User: What is this target, and which part of it does the binder sit on? These are the two sequences I have.
Target: MVRTITLGCLVAVTSFNALAEQGVTKVTSTHAVKETADKFVAIAQEKGLNVFARINHQENAAKVDMTLRPTEVIIFGNPKVGTPLMLCAQEVAIDLPQKVLVYEDVEGKTWLAYNDPMYLKQRHNMQGCDEVLNKVSGVLGNLTNAAAK
Starting binder, a minibinder of 67 residues: MSEERIEELARILRSFAYVYKDDGFEALVSFARKYLRANGLSEEDIDLIEEVIRERREEFIAVMAQQ

The predicted pose of the binder on its target:
Amino acid sequence: MVRTITLGCLVAVTSFNALAEQGVTKVTSTHAVKETADKFVAIAQEKGLNVFARINHQENAAKVDMTLRPTEVIIFGNPKVGTPLMLCAQEVAIDLPQKVLVYEDVEGKTWLAYNDPMYLKQRHNMQGCDEVLNKVSGVLGNLTNAAAK
Amino acid sequence: MSEERIEELARILRSFAYVYKDDGFEALVSFARKYLRANGLSEEDIDLIEEVIRERREEFIAVMAQQ
């Protein structure tokens, strides 16, 4: 009498790639990528922010005969905000200016995403500037929510 | 603390004033104390710097009023 105990594998807790989601905030948009990005730029400029670049990754992919769903990065800022961050930790400059990603996922949903300012704190070991980082977080949230409507 | 250091710290703290434009000067002062403490200043020196920035509050308010 042979009993094969097929113990279902101990499901080792897989190292889930949720770590890539930490430090990134996302919101859904009711608009397509182009319209969402156009709204974001308009709103940012109305609030006195400089828009330094719009990088259309889908167009760039097409230039090398590759297909990518709509994906844009908007690089924006204000030295009146960026300079305080660099006074907290000069090395944060590698992550500045701030940027927003506008993209369409596999299900056709449009997202805006940005690096969470508390990620900058962790990455650059920033001290004494939690309030400044939270204010930046609030601005990013307000801009992206407005563009998403 | 030397006058040179005081002026340097006042300039640094004034650079934060724009970020506090909607919260006001007292919120900036509260932040300044936390910032200076995190940068290793003694409470005595922090009190001195607070007095200096209060004497110069109009400079900070002018930064808060920028576009």

Reply: The target is a DUF302 domain-containing protein from Gammaproteobacteria, and the sequence may be just one domain of it. The site combines helix residues K80, V81, P84, L87, C88, E131, V132 and K135 with loop residues N78, Q127, G128 and C129. That gives a greasy strip flanked by charges: lysines at K80 and K135, an acid at E131. All of this, structures and binding verdicts alike, is computed from predicted models, not measured.

User: How does the starting binder cover that site?

Reply: Mostly with two helices. On binder helix 1, I12, F16, Y18 and V19 cover the greasy strip and its lysine edges, while Y20 and D23 reach target K135. On helix 2, F31 lies against C129 and V132, K34 forms a salt bridge with E131, Y35 hydrogen-bonds to the backbone of L87, and A38 touches Q127. Near the C-terminus, Q66 and Q67 both hydrogen-bond to K80.

User: In the first round, the substitutions are Y to F at position 18 and K to D at position 34. What happens?

Reply: Predicted binding is reduced, so the start remains the best design so far. Binder Y18 rests on target K80 and V81, and K34 pairs with E131. The model no longer places the variant reliably, so its new contacts are unknown. D34 would offer a negative charge to a negative E131, a likely problem, though the pair can't be separated.

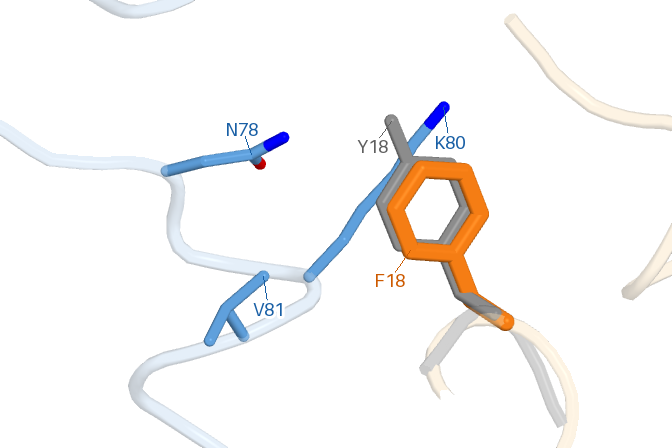
Y to F at position 18, with the old side chain in gray, the new one in orange and target residues N78, K80 and V81 in blue. The close-ups each come from a single predicted structure, whose polar contacts are dashed; some don't hold up in repeat predictions, and the text doesn't count them.

User: What about F to L at position 16 together with Y to E at position 18?

Reply: This round is predicted to be strongly damaging, and the start is kept. F16 sits at the centre of helix 1's contact, touching target P84, L87, C88 and V132; Y18 is beside it on K80 and V81. No trustworthy pose emerges for the variant. Leucine is smaller than phenylalanine and probably fills the greasy strip less well, but E18 changed too, so the blame is shared.

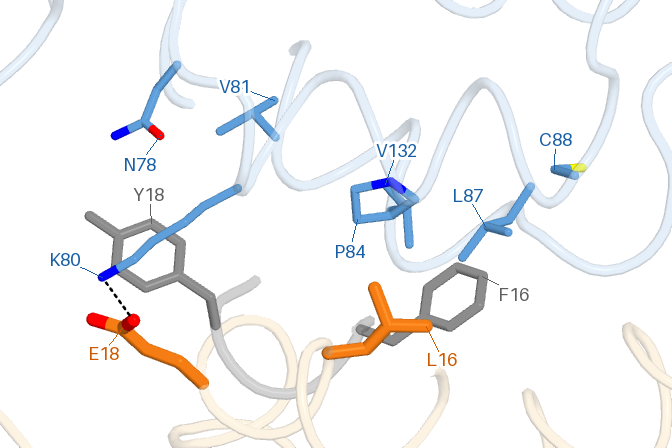
F to L at position 16 and Y to E at position 18, near target K80, V81, P84, L87, C88 and V132.

User: Now helix 2: F to I at position 31 and K to R at position 34?

Reply: A large predicted loss; nothing is carried forward. F31 covers target C129 and V132, and K34 bridges to E131. Arginine keeps the positive charge, so charge alone doesn't account for the drop. Losing the aromatic ring at 31 is a plausible cause, but the variant's pose is too uncertain to show it.

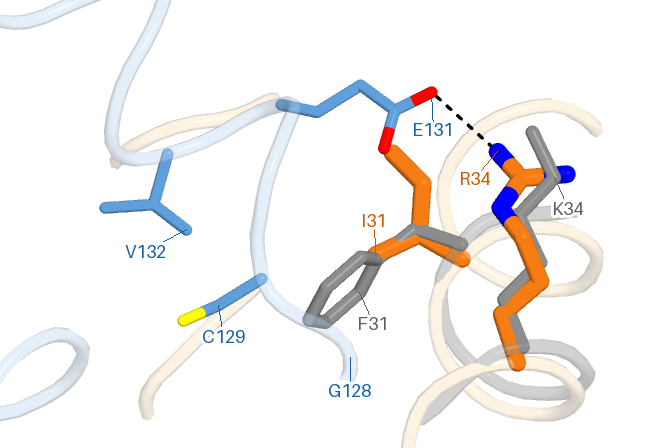
F to I at position 31 and K to R at position 34, beside target G128, C129, E131 and V132.

User: And F to I at position 31 with A to V at position 38?

Reply: The pair underperforms the best design so far in silico by a wide margin, so the start stays. A38 is a small residue against target Q127, at the loop end of the site. Valine is bulkier and may crowd that spot, while isoleucine again removes the ring from 31. The prediction gives no dependable interface from which to apportion the loss.

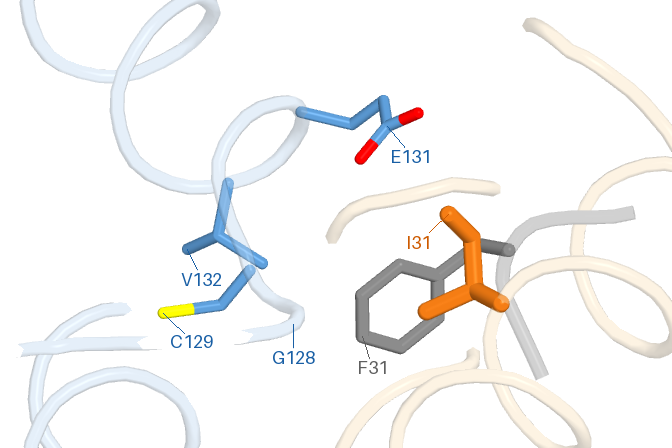
F to I at position 31, with target G128, C129, E131 and V132.

User: The next round has F to Q at position 16 and K to V at position 34.

Reply: It is expected to reduce affinity greatly, and the start is retained. Each substitution runs against its surroundings: Q16 brings a polar group to the greasy patch of P84, L87, C88 and V132, and V34 has no charge to offer E131. Either could be responsible, and the model settles on no clear arrangement.

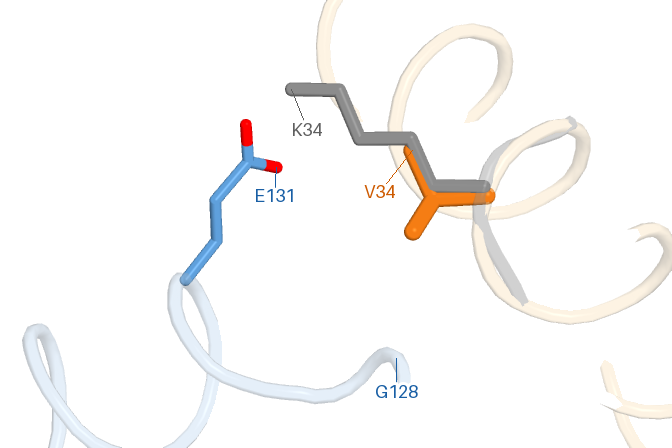
K to V at position 34, laid onto the earlier design's pose, with target G128 and E131.

User: What do Y to N at position 35 and Q to E at position 66 do?

Reply: Together they bring a predicted loss, so neither is kept. Y35 both hydrogen-bonds to the backbone of target L87 and rests on C129; asparagine is smaller and lacks the ring, which may weaken that double role. Q66 hydrogen-bonds to K80, where a negative E66 might have been thought to suit the lysine. With no reliable pose, its effect stays unresolved.

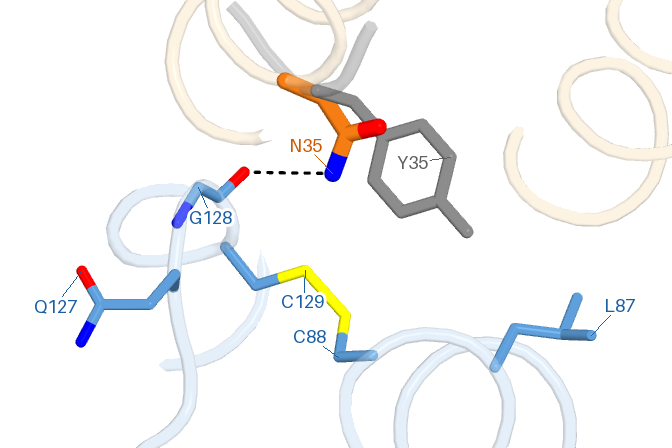
Y to N at position 35, near target L87, C88, Q127, G128 and C129.

User: Then a single substitution, F to V at position 31?

Reply: Predicted binding falls sharply, and the start holds. With only one change, the loss belongs to position 31. Valine is greasy, like phenylalanine, but smaller and without a ring, so it probably covers target C129 and V132 poorly. The variant's own contacts can't be read with confidence.

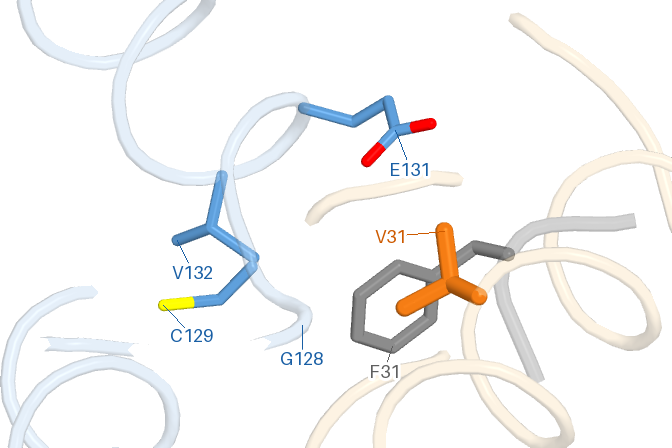
F to V at position 31, facing target G128, C129, E131 and V132.

User: How about F to L at position 31 and K to G at position 34?

Reply: This round, too, is predicted to be heavily damaging, and the best design so far is unchanged. L31 is larger than valine but still not aromatic, and G34 has no side chain with which to replace the lysine's salt bridge to target E131. Both changes plausibly hurt; their shares can't be told apart, and the predicted placement is unsure.

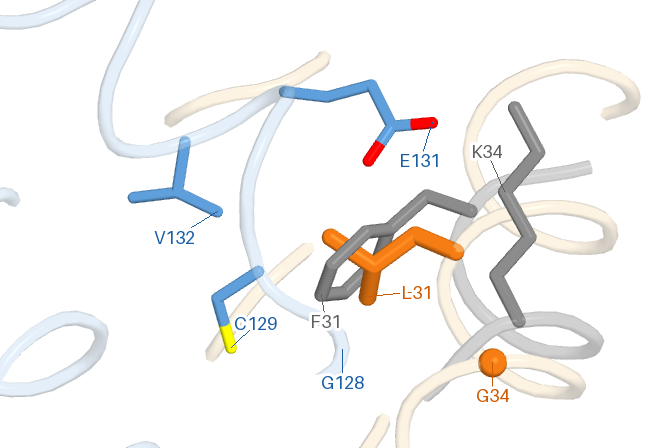
F to L at position 31 and K to G at position 34, with target G128, C129, E131 and V132.

User: Y to E at position 20 and A to H at position 38?

Reply: In silico the pair falls far short of the best design so far, and is dropped. Y20 hydrogen-bonds to target E131 and lies along K135. E20 would set a negative charge near E131, which probably repels it, though K135 is also close. H38 is much larger than the alanine beside Q127. No firm pose shows which matters more.

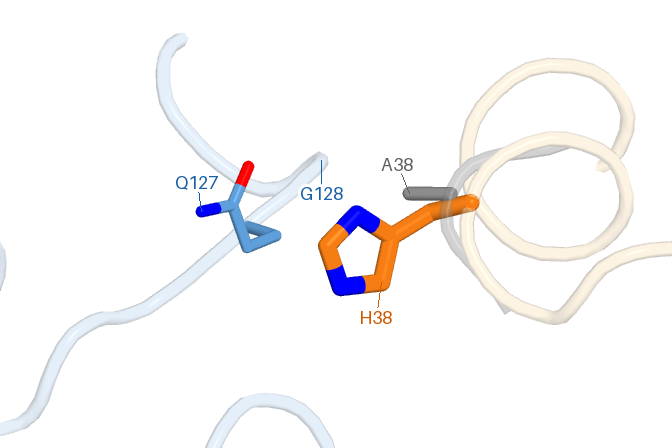
A to H at position 38, laid onto the earlier design's pose, beside target Q127 and G128.

User: What of D to S at position 23 and Q to R at position 67?

Reply: Affinity is expected to drop, and the start is kept. D23 forms a salt bridge with target K135, which an uncharged serine can't do. Q67 meets K80 through its own backbone, so the side chain isn't what makes that bond, but R67 does add a positive charge near a lysine. The model is unsure of the variant's pose, and the two effects remain mixed.

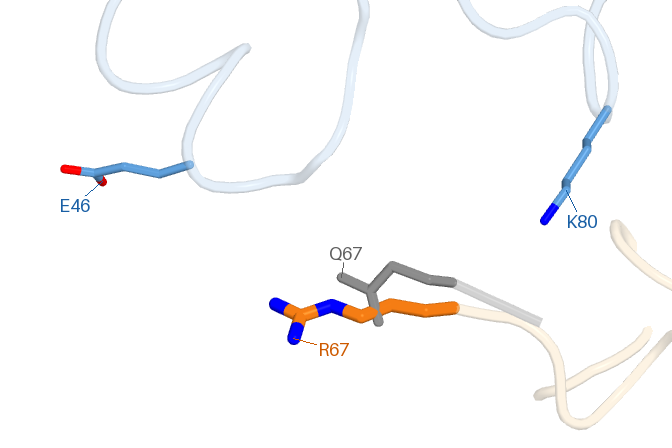
Q to R at position 67, with target E46 and K80.

User: Next, V to L at position 19 and E to K at position 51.

Reply: The pair is predicted to be advantageous and becomes the best design so far. V19 touches target P84, V132 and K135. L19 keeps P84 and V132, adds V81, and makes a backbone hydrogen bond to K135. The longer greasy side chain probably reaches more of the strip. Position 51, on helix 3, has no steady target contact before or after, so its contribution is unclear.

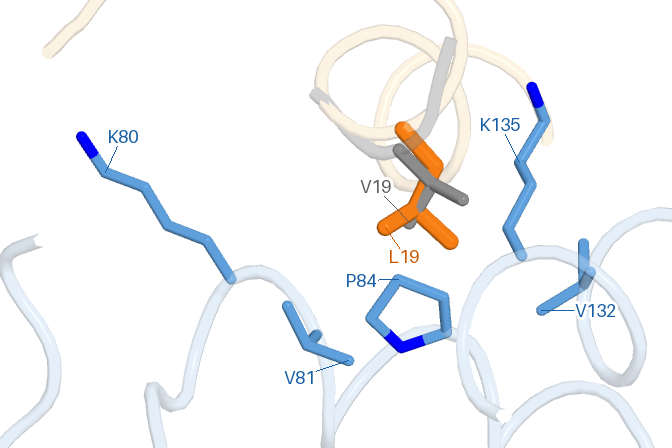
V to L at position 19, among target K80, V81, P84, V132 and K135.

User: On that design, N to R at position 39?

Reply: Predicted binding improves, and R39 is carried forward. N39, on helix 2, has no steady contact with the target. R39's side chain hydrogen-bonds to the backbone of C88 and Q127. As the only substitution, it earns the credit, probably because a long polar side chain can reach what the shorter asparagine doesn't.

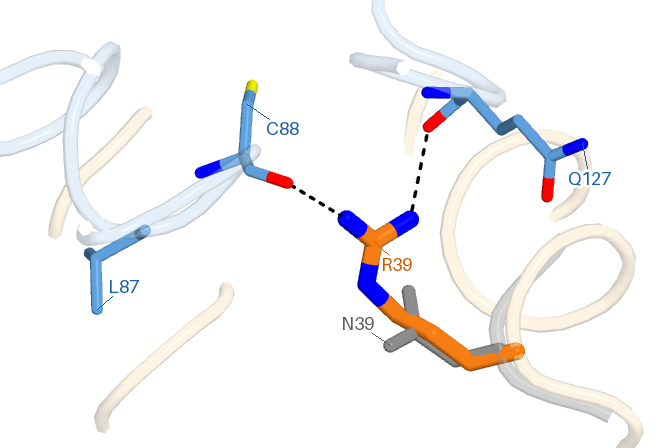
N to R at position 39, reaching target C88 and Q127, with L87 nearby.

User: And K to Y at position 34 with R to Y at position 39?

Reply: A steep predicted loss, so K34 and R39 both stay. Tyrosine is uncharged, so Y34 can't form the lysine's salt bridge with target E131, and Y39 replaces the arginine that bonds to the backbone of C88 and Q127. Either loss could matter; the variant has no well-defined pose to decide between them.

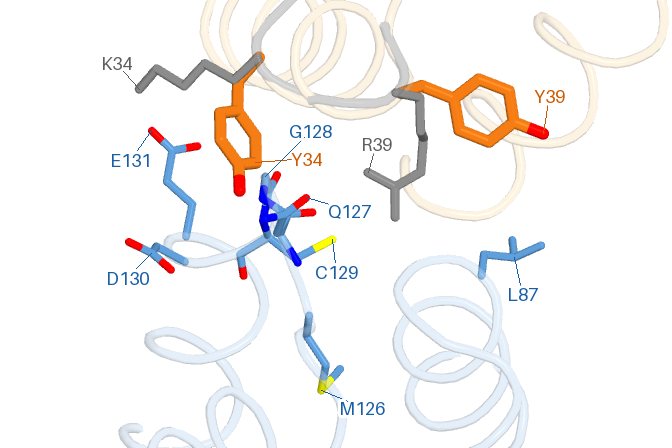
K to Y at position 34 and R to Y at position 39, laid onto the earlier design's pose, with target C88, Q127 and E131 among the residues drawn.

User: Back on helix 1, S to A at position 15 and Y to F at position 20?

Reply: The pair outperforms the best design so far in silico and takes its place. Position 15 only grazes target P84 and L87, before and after. F20 gives up tyrosine's hydrogen bond to E131 but lies against E131, V132 and K135, and binder F31 now touches E131 as well. The extra greasy contact may outweigh the lost bond, though S15's replacement isn't tested separately.

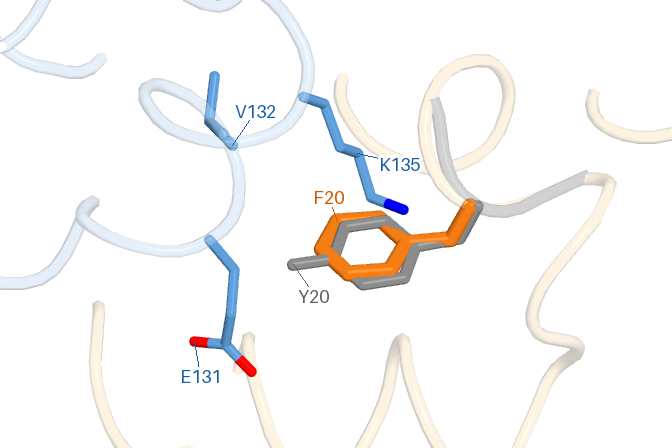
Y to F at position 20, beside target E131, V132 and K135.

User: L to Q at position 19 and Q to V at position 67?

Reply: Far weaker binding is predicted, and the best design so far stands. L19 covers target V81, P84 and V132, a greasy stretch that a polar glutamine likely suits badly. V67 changes the residue whose backbone bonds to K80, so it may contribute. The model finds no convincing pose for the variant.

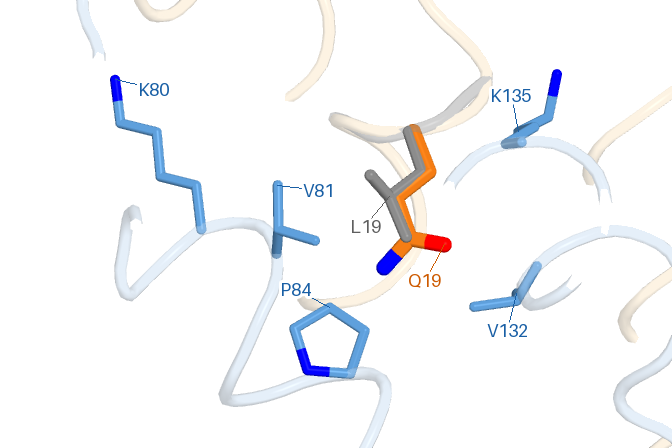
L to Q at position 19, laid onto the earlier design's pose, with target K80, V81, P84, V132 and K135.

User: Y to I at position 35 and R to H at position 39?

Reply: Predicted affinity drops a long way, and both substitutions are rejected. Here the new contacts are visible. I35 touches G128 and C129 but loses the hydrogen bond to the backbone of target L87 and the contact with L87 itself. H39 only skims C88 and Q127, without the arginine's hydrogen bonds. Isoleucine has no polar group to replace the tyrosine's, so both positions probably lose anchoring.

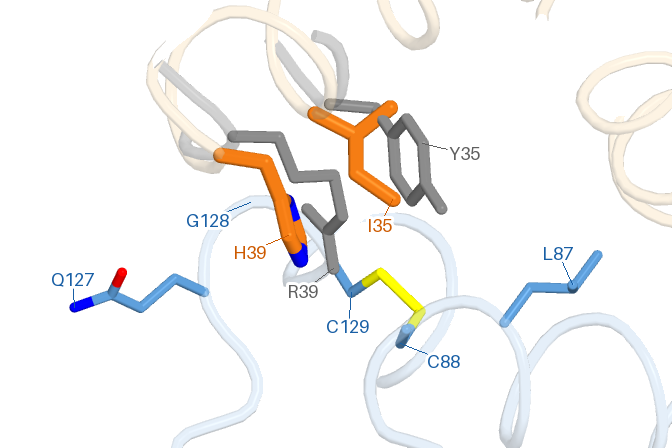
Y to I at position 35 and R to H at position 39, near target L87, C88, Q127, G128 and C129.

User: What about A to W at position 15 and D to Q at position 23?

Reply: This is expected to reduce affinity severely, so A15 and D23 remain. W15 does gain contact with target L87, but I12 loses its own contact there and L19 loses its backbone hydrogen bond to K135. Q23, being uncharged, no longer forms the salt bridge with K135. The bulky tryptophan may be displacing its neighbours, though the pair can't be split.

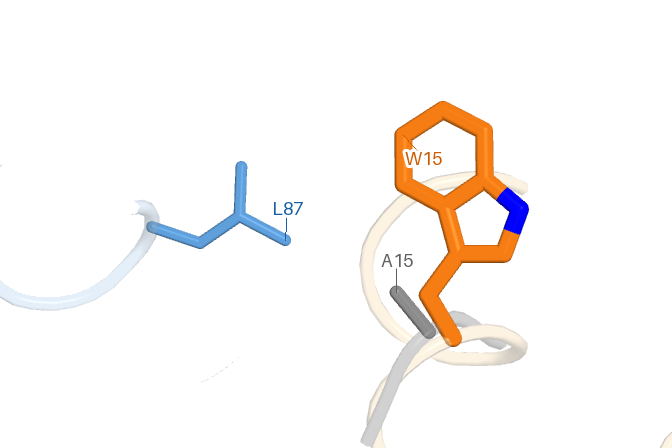
A to W at position 15, against target L87.

User: F to L at position 20 and F to L at position 31?

Reply: The double substitution is predicted to be very damaging, and the best design so far is unchanged. L20 keeps only E131 of the three target residues F20 touches. L31 still meets C129, E131 and V132, so a contact list alone doesn't explain its part. Elsewhere F16 loses L87, and L19 trades V81 and its backbone bond for contact with K135. Two lost rings may simply fill the site less well.

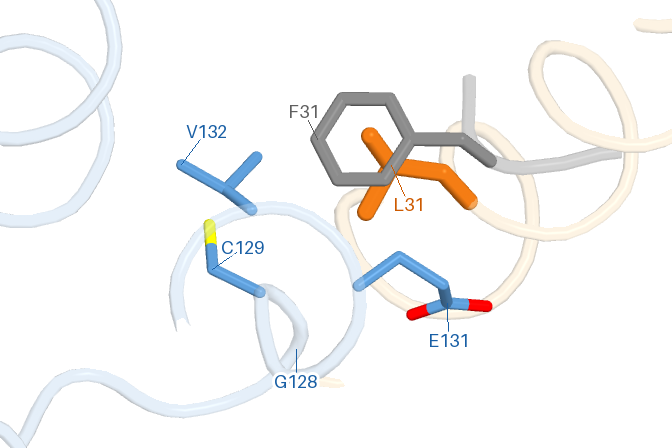
F to L at position 31, with target G128, C129, E131 and V132.

User: And F to M at position 31 alone?

Reply: It underperforms the best design so far in silico, so F31 stays. M31 still touches target E131 and V132 but loses C129, while K34 gains contact with E131. That gain doesn't make up the difference. Methionine is long and greasy but not aromatic, which again suggests that the ring matters here.

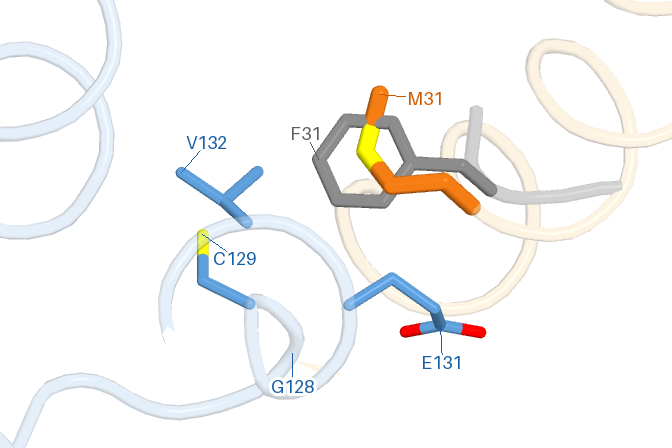
F to M at position 31, beside target G128, C129, E131 and V132.

User: So which design comes out best overall?

Reply: The one carrying L19, K51, R39, A15 and F20. It is predicted to bind far better than the start, with a confidently modelled interface, though whether it really binds is unknown.
Final binder: MSEERIEELARILRAFAYLFKDDGFEALVSFARKYLRARGLSEEDIDLIEKVIRERREEFIAVMAQQ

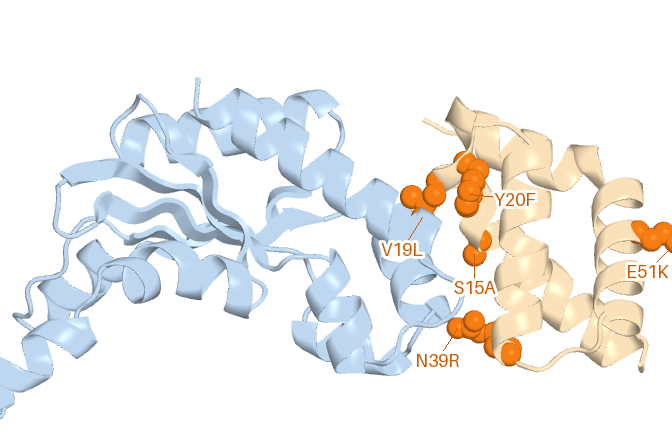
The whole final complex, with the target in pale blue, the binder in pale orange and the side chains that differ from the start as orange spheres.

User: What does this target want from a binder?

Reply: The predictions favor a greasy, aromatic core with a few well-placed polar contacts around it. The clearest lesson is F31: valine and methionine each lose on their own, and isoleucine and leucine lose in pairs, so keep phenylalanine against C129, E131 and V132. R39 is the other isolated result, a long side chain that bonds to the backbone of C88 and Q127.

The rest comes from paired substitutions and is less certain. At position 16, phenylalanine suits P84, L87, C88 and V132, and both leucine and glutamine appear in losing pairs. At 19, leucine is favored over valine, and glutamine looks poor. At 20, phenylalanine does well, which suggests tyrosine's hydrogen bond is dispensable, while glutamate and leucine appear in losses. Y35 seems worth keeping for its ring and its bond to the backbone of L87.

For charge, keep D23 facing K135 and K34 facing E131; every round that changes either one loses, always alongside another substitution. Keep positions 15 and 38 small, as the bulkier choices there appear only in losing pairs. Y18, Q66 and Q67, around K80, are best left alone until tested singly. Above all, avoid polar residues against the greasy strip, and don't assume that any greasy side chain can stand in for an aromatic one.